# Editing a minibinder against a halobacterial protein

The target is a metallo-beta-lactamase domain-containing protein from Halobacteria.

Target sequence: MTVTAVADGVYTIQFDHVRVFVIEDRPTGATTLVDAAFPDDGEELVEILESEFGGVDRLVITHGDEGHFGGTPAVLDAFDPELLVPGGAKGFYDALDVEADRHFRHDDVLDGGIRIVQVPGHTVANSGLLLEDDGVFIAGDVVEGSDRRGLPPGFLVPPAAQFNDLSHEEAERNLVKLFEYDIETVLVSHGTHVEEDPLGKLDDWLIDRQWTLSY

Starting binder, the first reference: SKEAEEIIAALQELIGTLNGVIDFLEKKVREYEEKDPKEAKLLDILVDELKFTVFLSRYIIRQLQ

Folding the sequences together gives this model.
């Protein structure tokens, strides 16, 4: 079983190396897919979307890494959803000859009350989706579950520096932006979600830079 | 326990040393970013690995307390 409910109206679809998310907006009945996994996952993703959700109306890509946009052609072919990508998604357009319907930017609000939060680090256009009414943040690669890196689960950490466009220090500094928002749950593409005090669990990573100043 | 106190003290000393090295290396990453981006990236990866160790050390300390 690869589909799991993780919040009210929010589901995960788990693949070997990444998970993607489905948001069902009950007021409109619209179904939004967040990310599309790896190219080789596209056929299975389409099958699951059809059988479990009846298709999708909108596809939102969080950033330009192949493991997040790879199944886009399959999803477009099967369901013809509205395609949204971040402005500056160079990796996406380097890899795919498709045209997005919309390019979103930081603090745009998508239909269904979904706020885009961009946190440069992993990529320049690195984006997460905030369901403000529920305090649910779908992080993309803004942060990962700590266990993805072999640490004990239950914390949030930035992706490993070897995968980041920005320096580790700059990426960490940009993560401070998340503290501006009311986030009660962080859902991650990699590792274990953090559903209790997620910003505190991120601060455990950041506080080591500031431990002498915080004590 | 006495054994736990000794481990905690050793890890606290390690954290202090590593944070000093991290501060130094971050300055070097900033210095090298434009003139030698490949070296800056290698140093940046090392910084990340040291922060991993600091985080794990703090976690173990909390478990022993």
């Amino acid at each position: 079983m690869t589909v799991t409910a993780v919040a009210d109206g929010v589901y995960t679809i788990q693949f070997d190396h990444v998970r993607v998310f489905v948001i069902e907006d009950r007021p409109t009945g619209a179904t939004t897919l967040v990310d599309a996994a790896f190219p080789d996952d596209g056929e299975e993703l389409v099958e699951i979307l059809e059988s479990e959700f009846g298709g999708v109306d909108r596809l939102v890509i969080t950033h330009g890494d192949e493991g997040h946009f790879g199944g886009t052609p399959a999803v477009l072919d099967a369901f013809d959803p509205e395609l949204l990508v971040p402005g500056g998604a160079k990796g996406f357009y380097d890899a795919l000859d498709v045209e997005a319907d919309r390019h979103f930017r930081h603090d745009d609000v998508l239909d269904g009350g979904i706020r885009i939060v961009q946190v440069p680090g992993h990529t320049v256009a690195n984006s997460g989706l905030l369901l403000e009414d529920d305090g649910v943040f779908i992080a993309g690669d803004v942060v990962e579950g700590s266990d993805r890196r072999g640490l004990p689960p239950g914390f949030l950490v930035p992706p490993a520096a070897q995968f980041n466009d920005l320096s580790h220090e700059e990426a960490e500094r940009n993560l401070v932006k998340l503290f501006e928002y009311d986030i009660e749950t962080v859902l991650v593409s990699h590792g274990t979600h953090v559903e209790e005090d997620p910003l505190g669990k991120l601060d455990d990573w950041l506080i080591d830079r500031q431990w002498t100043l915080s004590y | 326990s006495k054994e736990a106190e000794e481990i905690i003290a050793a890890l606290q000393e390690l954290i202090g040393t590593l944070n000093g090295v991290i501060d130094f290396l971050e300055k070097k990453v900033r210095e090298y970013e434009e003139k030698d981006p490949k070296e800056a990236k290698l140093l940046d990866i090392l910084v990340d690995e040291l922060k991993f160790t600091v985080f794990l050390s703090r976690y173990i300390i909390r478990q022993l307390q």

All structures and changes in binding described here are computed predictions, unconfirmed by measurement.

## 1. Asp44 to Ser

Binder Asp44, on helix 2, lies against target Ser167 and His168 and hydrogen bonds to the His168 backbone. What happens when it becomes Ser?

Predicted binding is greatly reduced, and the starting design remains the reference. The variant cannot be placed reliably on the target. Serine may be too short to keep the backbone hydrogen bond, and it lacks aspartate's charge.

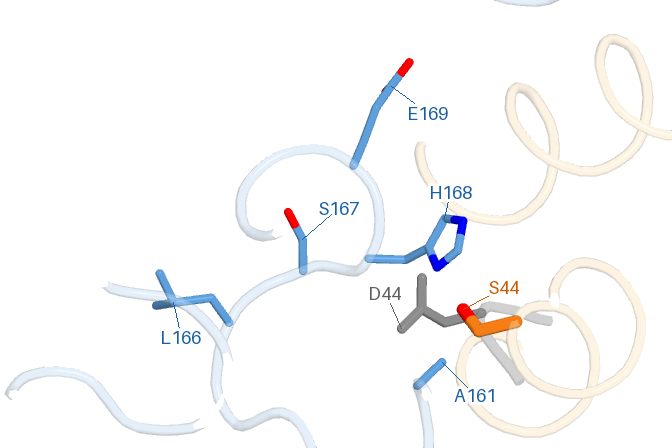
Binder Asp44 to Ser near target Ser167 and His168, with the old side chain gray, the new one orange and target residues blue. The close-ups each come from a single predicted structure, whose polar contacts are dashed; the discussion ignores those that don't recur across predictions.

## 2. Phe55 to His and Tyr59 to Glu

On helix 2, binder Phe55 touches target Leu151, Phe155, Asp204 and Trp205, while binder Tyr59 covers target Pro152 and Phe155. How do His55 and Glu59 compare?

The pair is predicted to be very damaging and is dropped. No dependable binding arrangement emerges. Polar side chains probably suit this largely hydrophobic patch poorly, though the effects of the two edits cannot be separated.

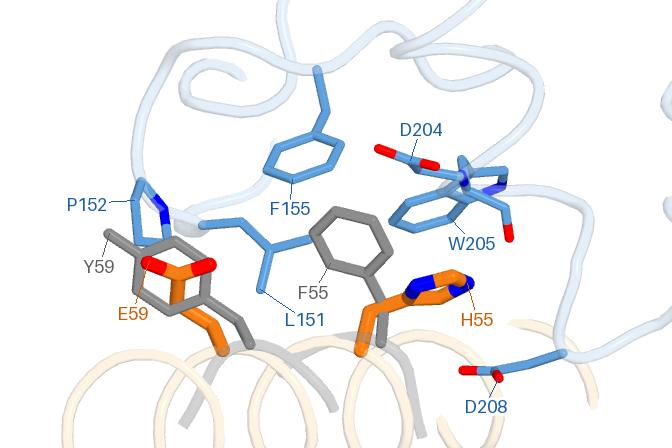
Binder Phe55 to His and Tyr59 to Glu, with target Leu151, Pro152, Phe155 and Trp205.

## 3. Lys51 to Arg

Binder Lys51, on helix 2, forms a salt bridge with target Glu172 and touches His168, Trp205 and the similarly charged Arg209. Does switching to Arg matter?

The modelled interaction gets stronger, so this variant becomes the reference. Arg51 keeps the salt bridge, remains beside target Arg209 and adds a hydrogen bond to the Trp205 backbone. Its broad guanidinium group probably helps by serving two polar partners at once.

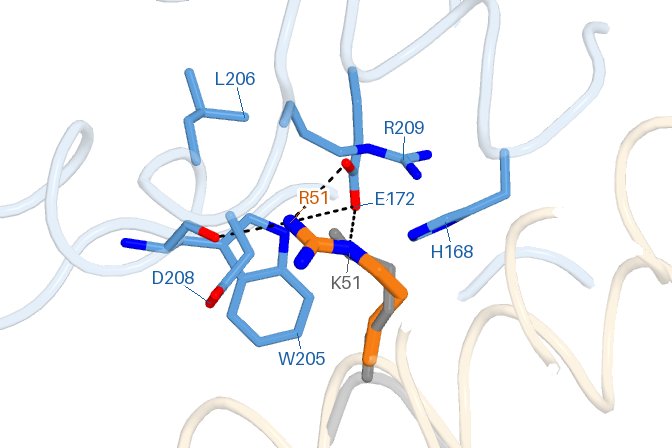
Binder Lys51 to Arg, with target His168, Glu172, Trp205 and Arg209.

## 4. Glu26 to Asn and Ile45 to Tyr

Binder Glu26, on helix 1, forms a salt bridge with target Arg209 while lying against the like-charged Glu169. Binder Ile45, on helix 2, touches target Gln162. What follows from Asn26 and Tyr45 together?

Predicted binding is reduced, and neither edit is kept. Asn26 still touches target Glu169 but loses the salt bridge, while Tyr45 reaches target Ala161 as well as Gln162. The lost charge pair may be the cost, although binder Asp23 now pairs with Arg209 and the tyrosine could also be responsible.

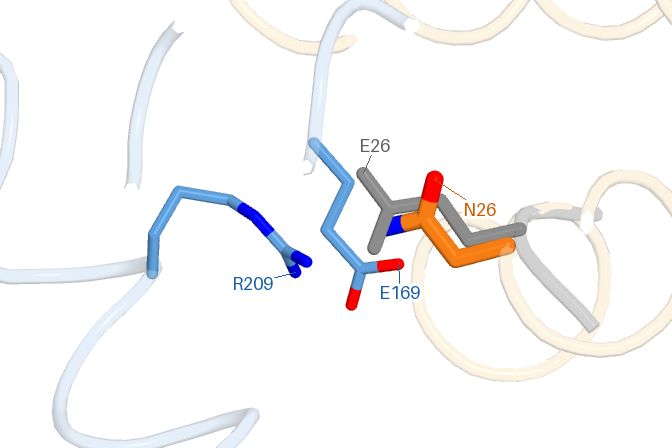
Binder Glu26 to Asn, with target Glu169 and Arg209.

## 5. Glu26 to Trp

What if binder Glu26, next to target Glu169 and paired with Arg209, changes on its own to Trp?

This edit is predicted to destabilize the complex severely, so Glu26 stays. Trp26 rests against target His168 and Glu169, and the binder shifts. The salt bridge from position 26 disappears, as does the one between binder Arg30 and target Glu169. A bulky, neutral ring seems to disrupt charge pairing along helix 1.

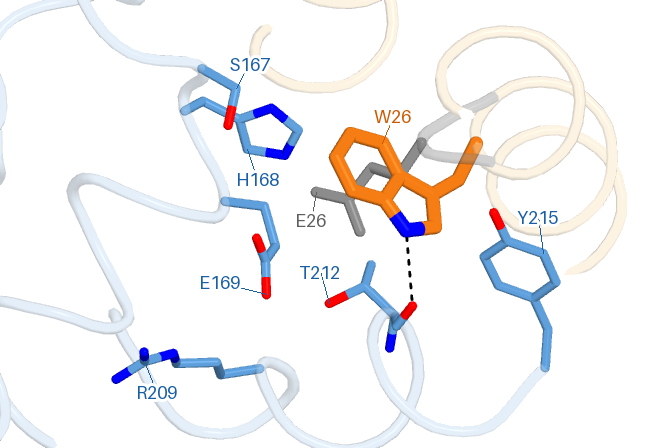
Binder Glu26 to Trp, with target His168, Glu169 and Arg209.

## 6. Phe52 to Gln

Binder Phe52, on helix 2, lies against target Arg149 and Leu151. How does Gln fare there?

It is predicted to be advantageous and joins Arg51 in the reference. Gln52 contacts target Arg149 and Trp205, and binder Leu56 now reaches target Pro152. Removing the large ring may let this stretch of helix settle more comfortably against the target.

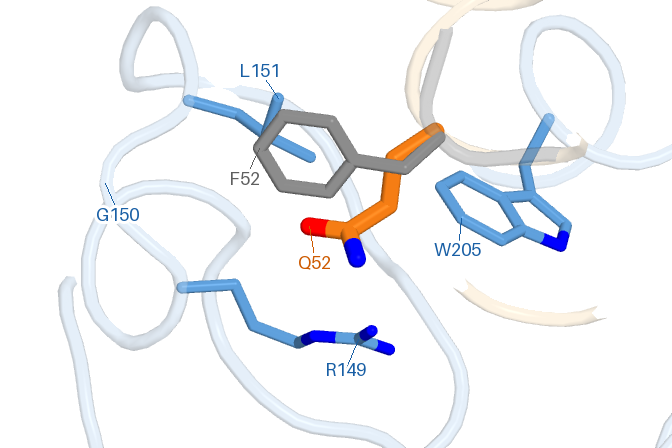
Binder Phe52 to Gln, with target Arg149, Leu151 and Trp205.

## 7. Leu50 to Ser

Binder Leu50, on helix 2, makes no lasting contact with the target. Does replacing it with Ser have an effect?

Predicted binding is essentially unchanged, and the reference keeps Leu50. Serine does not engage the target either, which probably explains the result, even though some contacts elsewhere rearrange.

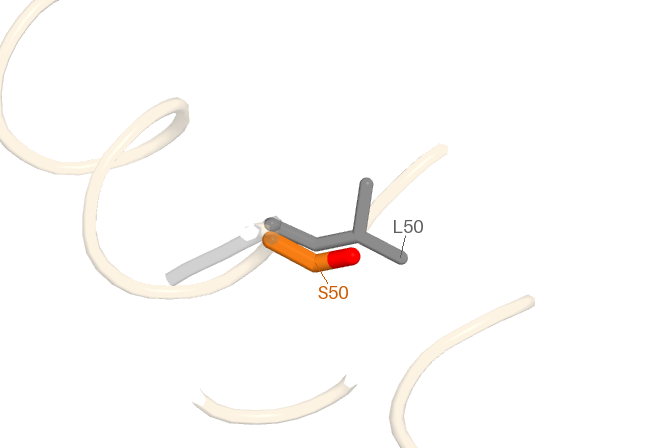
Binder Leu50 to Ser, with no target residue near enough to show.

## 8. Ile15 to Glu and Lys41 to Glu

Binder Ile15, on helix 1, only grazes target Asp208. Binder Lys41, on helix 2, touches target Gln162 and hydrogen bonds to the backbones of Ala161 and Asn164. What happens when both become Glu?

The modelled interaction gets weaker, leaving the reference as it is. Neither glutamate holds a contact with the target. Glutamate cannot replace lysine as a donor to backbone carbonyls, and at position 15 it may be repelled by target Asp208. Either edit could contribute.

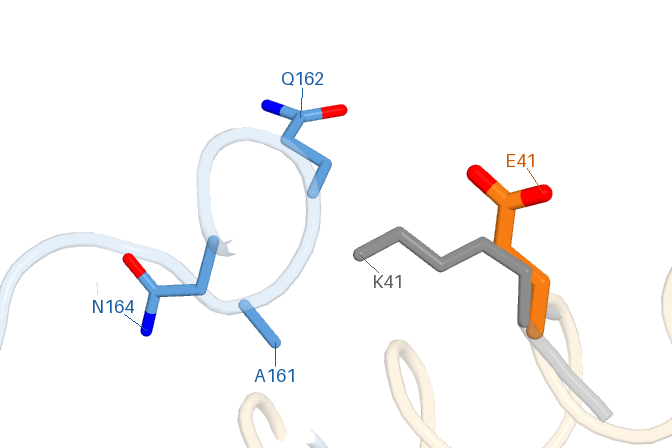
Binder Lys41 to Glu, with target Ala161, Gln162 and Asn164.

## 9. Tyr59 to Ile

Binder Tyr59 rests on target Pro152 and Phe155. What does exchanging it for Ile do?

The edit is predicted to be tolerated, with no clear gain, and is not carried forward. Ile59 touches the same residues, and binder Arg62 gains a salt bridge with target Asp204. Hydrophobic contact seems to matter more here than the ring or its hydroxyl.

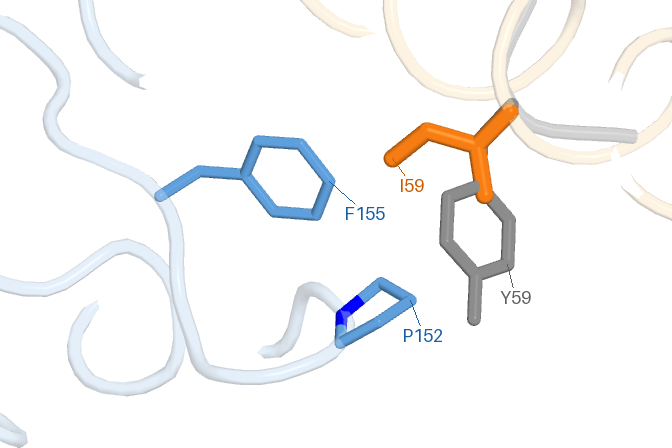
Binder Tyr59 to Ile, with target Pro152 and Phe155.

## 10. Gln52 to Ala

Binder Gln52 contacts target Arg149 and Trp205. What comes of trimming it to Ala?

Predicted binding stays about the same, and Gln52 remains. Ala52 touches only target Trp205. Since so small a residue suffices, the gain in trial 6 probably owes more to removing phenylalanine than to adding an amide.

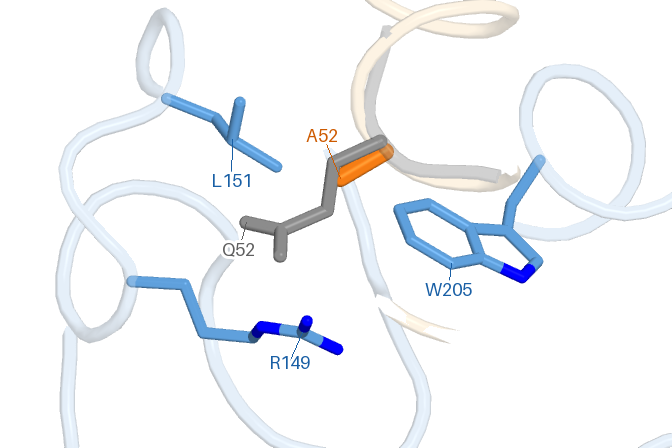
Binder Gln52 to Ala, with target Arg149, Leu151 and Trp205.

## 11. Phe55 to Tyr

Binder Phe55 sits among target Leu151, Phe155, Asp204 and Trp205. How does Tyr, with its extra hydroxyl, compare?

It is predicted to be damaging, so the reference keeps Phe55. Tyr55 has the same neighbours, and the contacts do not clearly explain the result. Binder Leu56 loses touch with target Pro152, but other contacts form. One possibility is that partly burying the hydroxyl carries a cost.

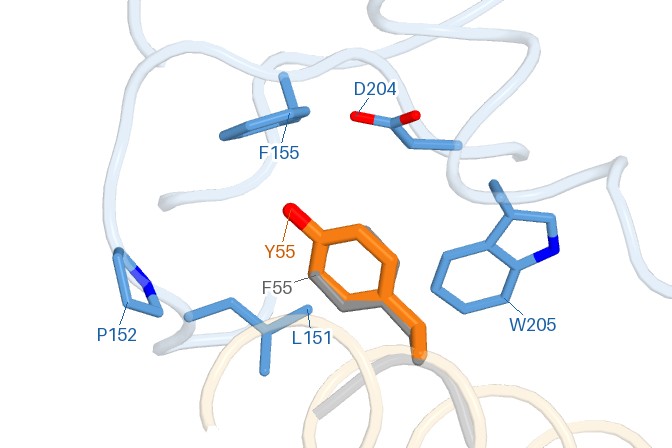
Binder Phe55 to Tyr, with target Leu151, Phe155, Asp204 and Trp205.

## 12. Phe55 to Ile and Arg58 to Leu

Binder Phe55 spans target Leu151, Phe155, Asp204 and Trp205, and binder Arg58, a turn along the helix, forms a salt bridge with target Asp208. What do Ile55 and Leu58 do together?

They are predicted to destabilize the complex and are set aside. Ile55 retains only target Phe155 and Trp205, while Leu58 touches Trp205 and cannot form the salt bridge. Poorer coverage of the patch, the missing charge pair or both may be responsible.

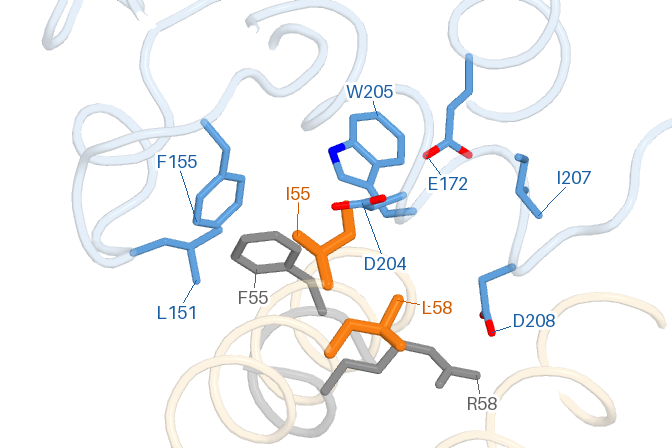
Binder Phe55 to Ile and Arg58 to Leu, with target Leu151, Phe155, Trp205 and Asp208.

## 13. Tyr59 to Leu

What if Leu takes the place of binder Tyr59 against target Pro152 and Phe155?

The modelled interaction is about as strong as before, and Tyr59 stays. Leu59 keeps both contacts, and binder Arg62 again pairs with target Asp204. As with isoleucine, this suggests that the site accepts several hydrophobic shapes.

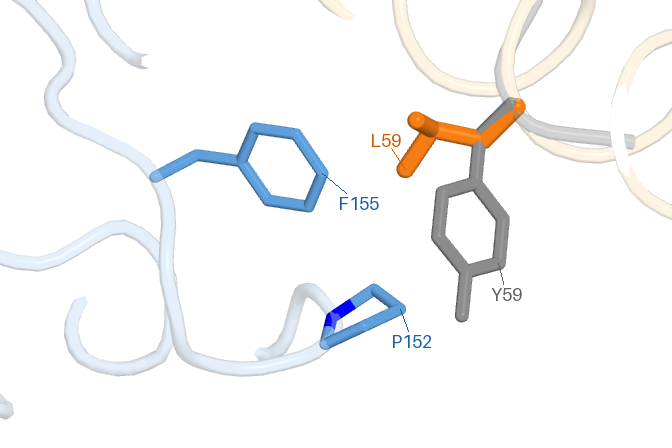
Binder Tyr59 to Leu, with target Pro152 and Phe155.

## 14. Val47 to Ala and Leu50 to Ser

On helix 2, binder Val47 just brushes target His168, while binder Leu50 has no regular partner on the target. What is the effect of Ala47 with Ser50?

Predicted binding is improved, and both edits enter the reference. Ala47 sits against target His168, which also gains a hydrogen bond from binder Glu26. Ser50 remains out of contact. Because Ser50 alone makes little difference in trial 7, the gain probably depends on Ala47, perhaps in combination with it. The smaller side chain may give the histidine room to nestle closer.

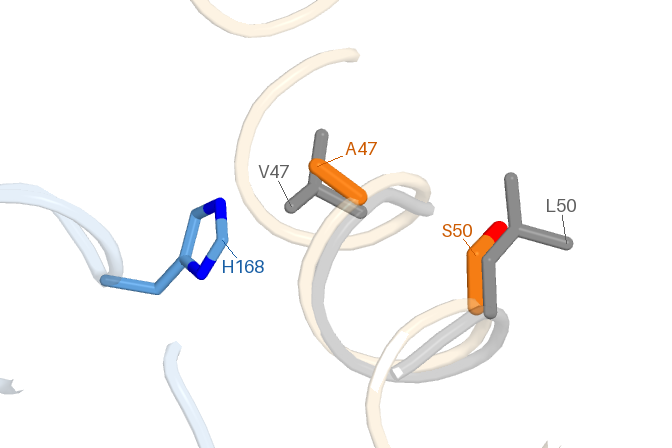
Binder Val47 to Ala and Leu50 to Ser, with target His168.

## 15. Val29 to Ala and Arg51 to Leu

Binder Val29, on helix 1, has only marginal contact with target Ser167. Binder Arg51 touches target His168, Trp205 and Arg209, pairs with Glu172 and hydrogen bonds to the Trp205 backbone. How do Ala29 and Leu51 fare?

The modelled interaction weakens, and neither edit is adopted. Ala29 has no persistent contact, and Leu51 only rests against target His168 and Trp205. Losing arginine's polar bonds is the likelier cause, although this trial does not isolate it.

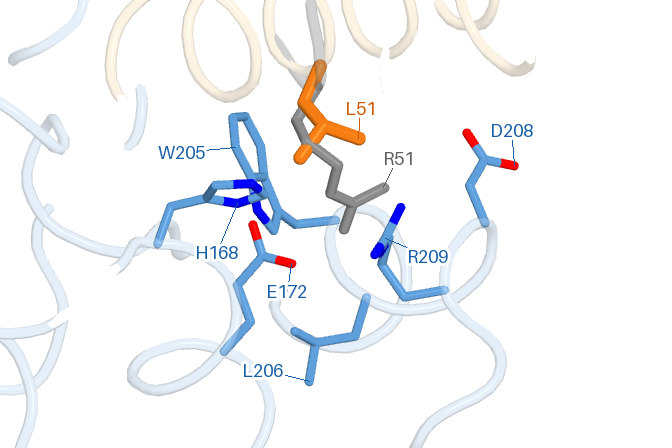
Binder Arg51 to Leu, with target His168, Glu172, Trp205 and Arg209.

## What this target wants from a binder

The best design overall comes from trial 14 and carries Val47 to Ala, Leu50 to Ser, Lys51 to Arg and Phe52 to Gln. Its predicted binding is greatly improved over the start, and its interface is modelled with confidence.

Final sequence: SKEAEEIIAALQELIGTLNGVIDFLEKKVREYEEKDPKEAKLLDILADESRQTVFLSRYIIRQLQ

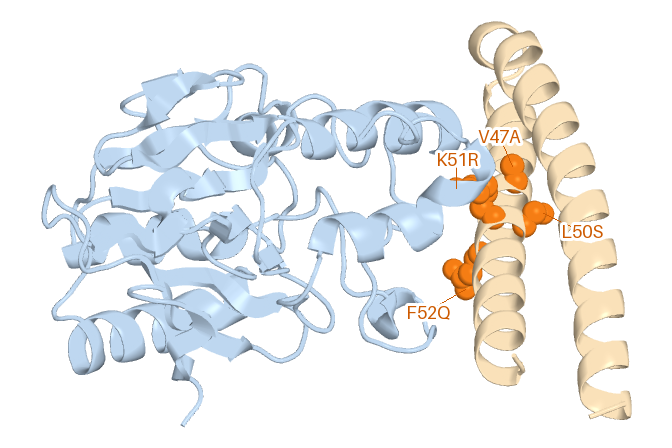
The whole final complex, with the target pale blue, the binder pale orange and side chains that differ from the start as orange spheres.

Binder helix 2 carries most of the interface. Against the target's hydrophobic patch of Leu151, Pro152, Phe155 and Trp205, the predictions favor Phe at binder position 55 and accept Tyr, Ile or Leu at 59. They prefer Gln or Ala to Phe at 52, and favor a small Ala47 beside target His168, tested only alongside Ser50.

Among polar contacts, the predictions favor binder Asp44 at the target's His168 backbone, and binder Arg51 linking target Glu172 and Trp205. On helix 1, they favor Glu26 opposite target Arg209. Binder Lys41 at the target's loop backbone and binder Arg58 opposite target Asp208 also look worth keeping, though that evidence comes from paired edits.

The predictions argue against shortening binder Asp44 to Ser, placing a bulky ring at 26 or 52, adding a hydroxyl to Phe55, or making 55 and 59 polar together.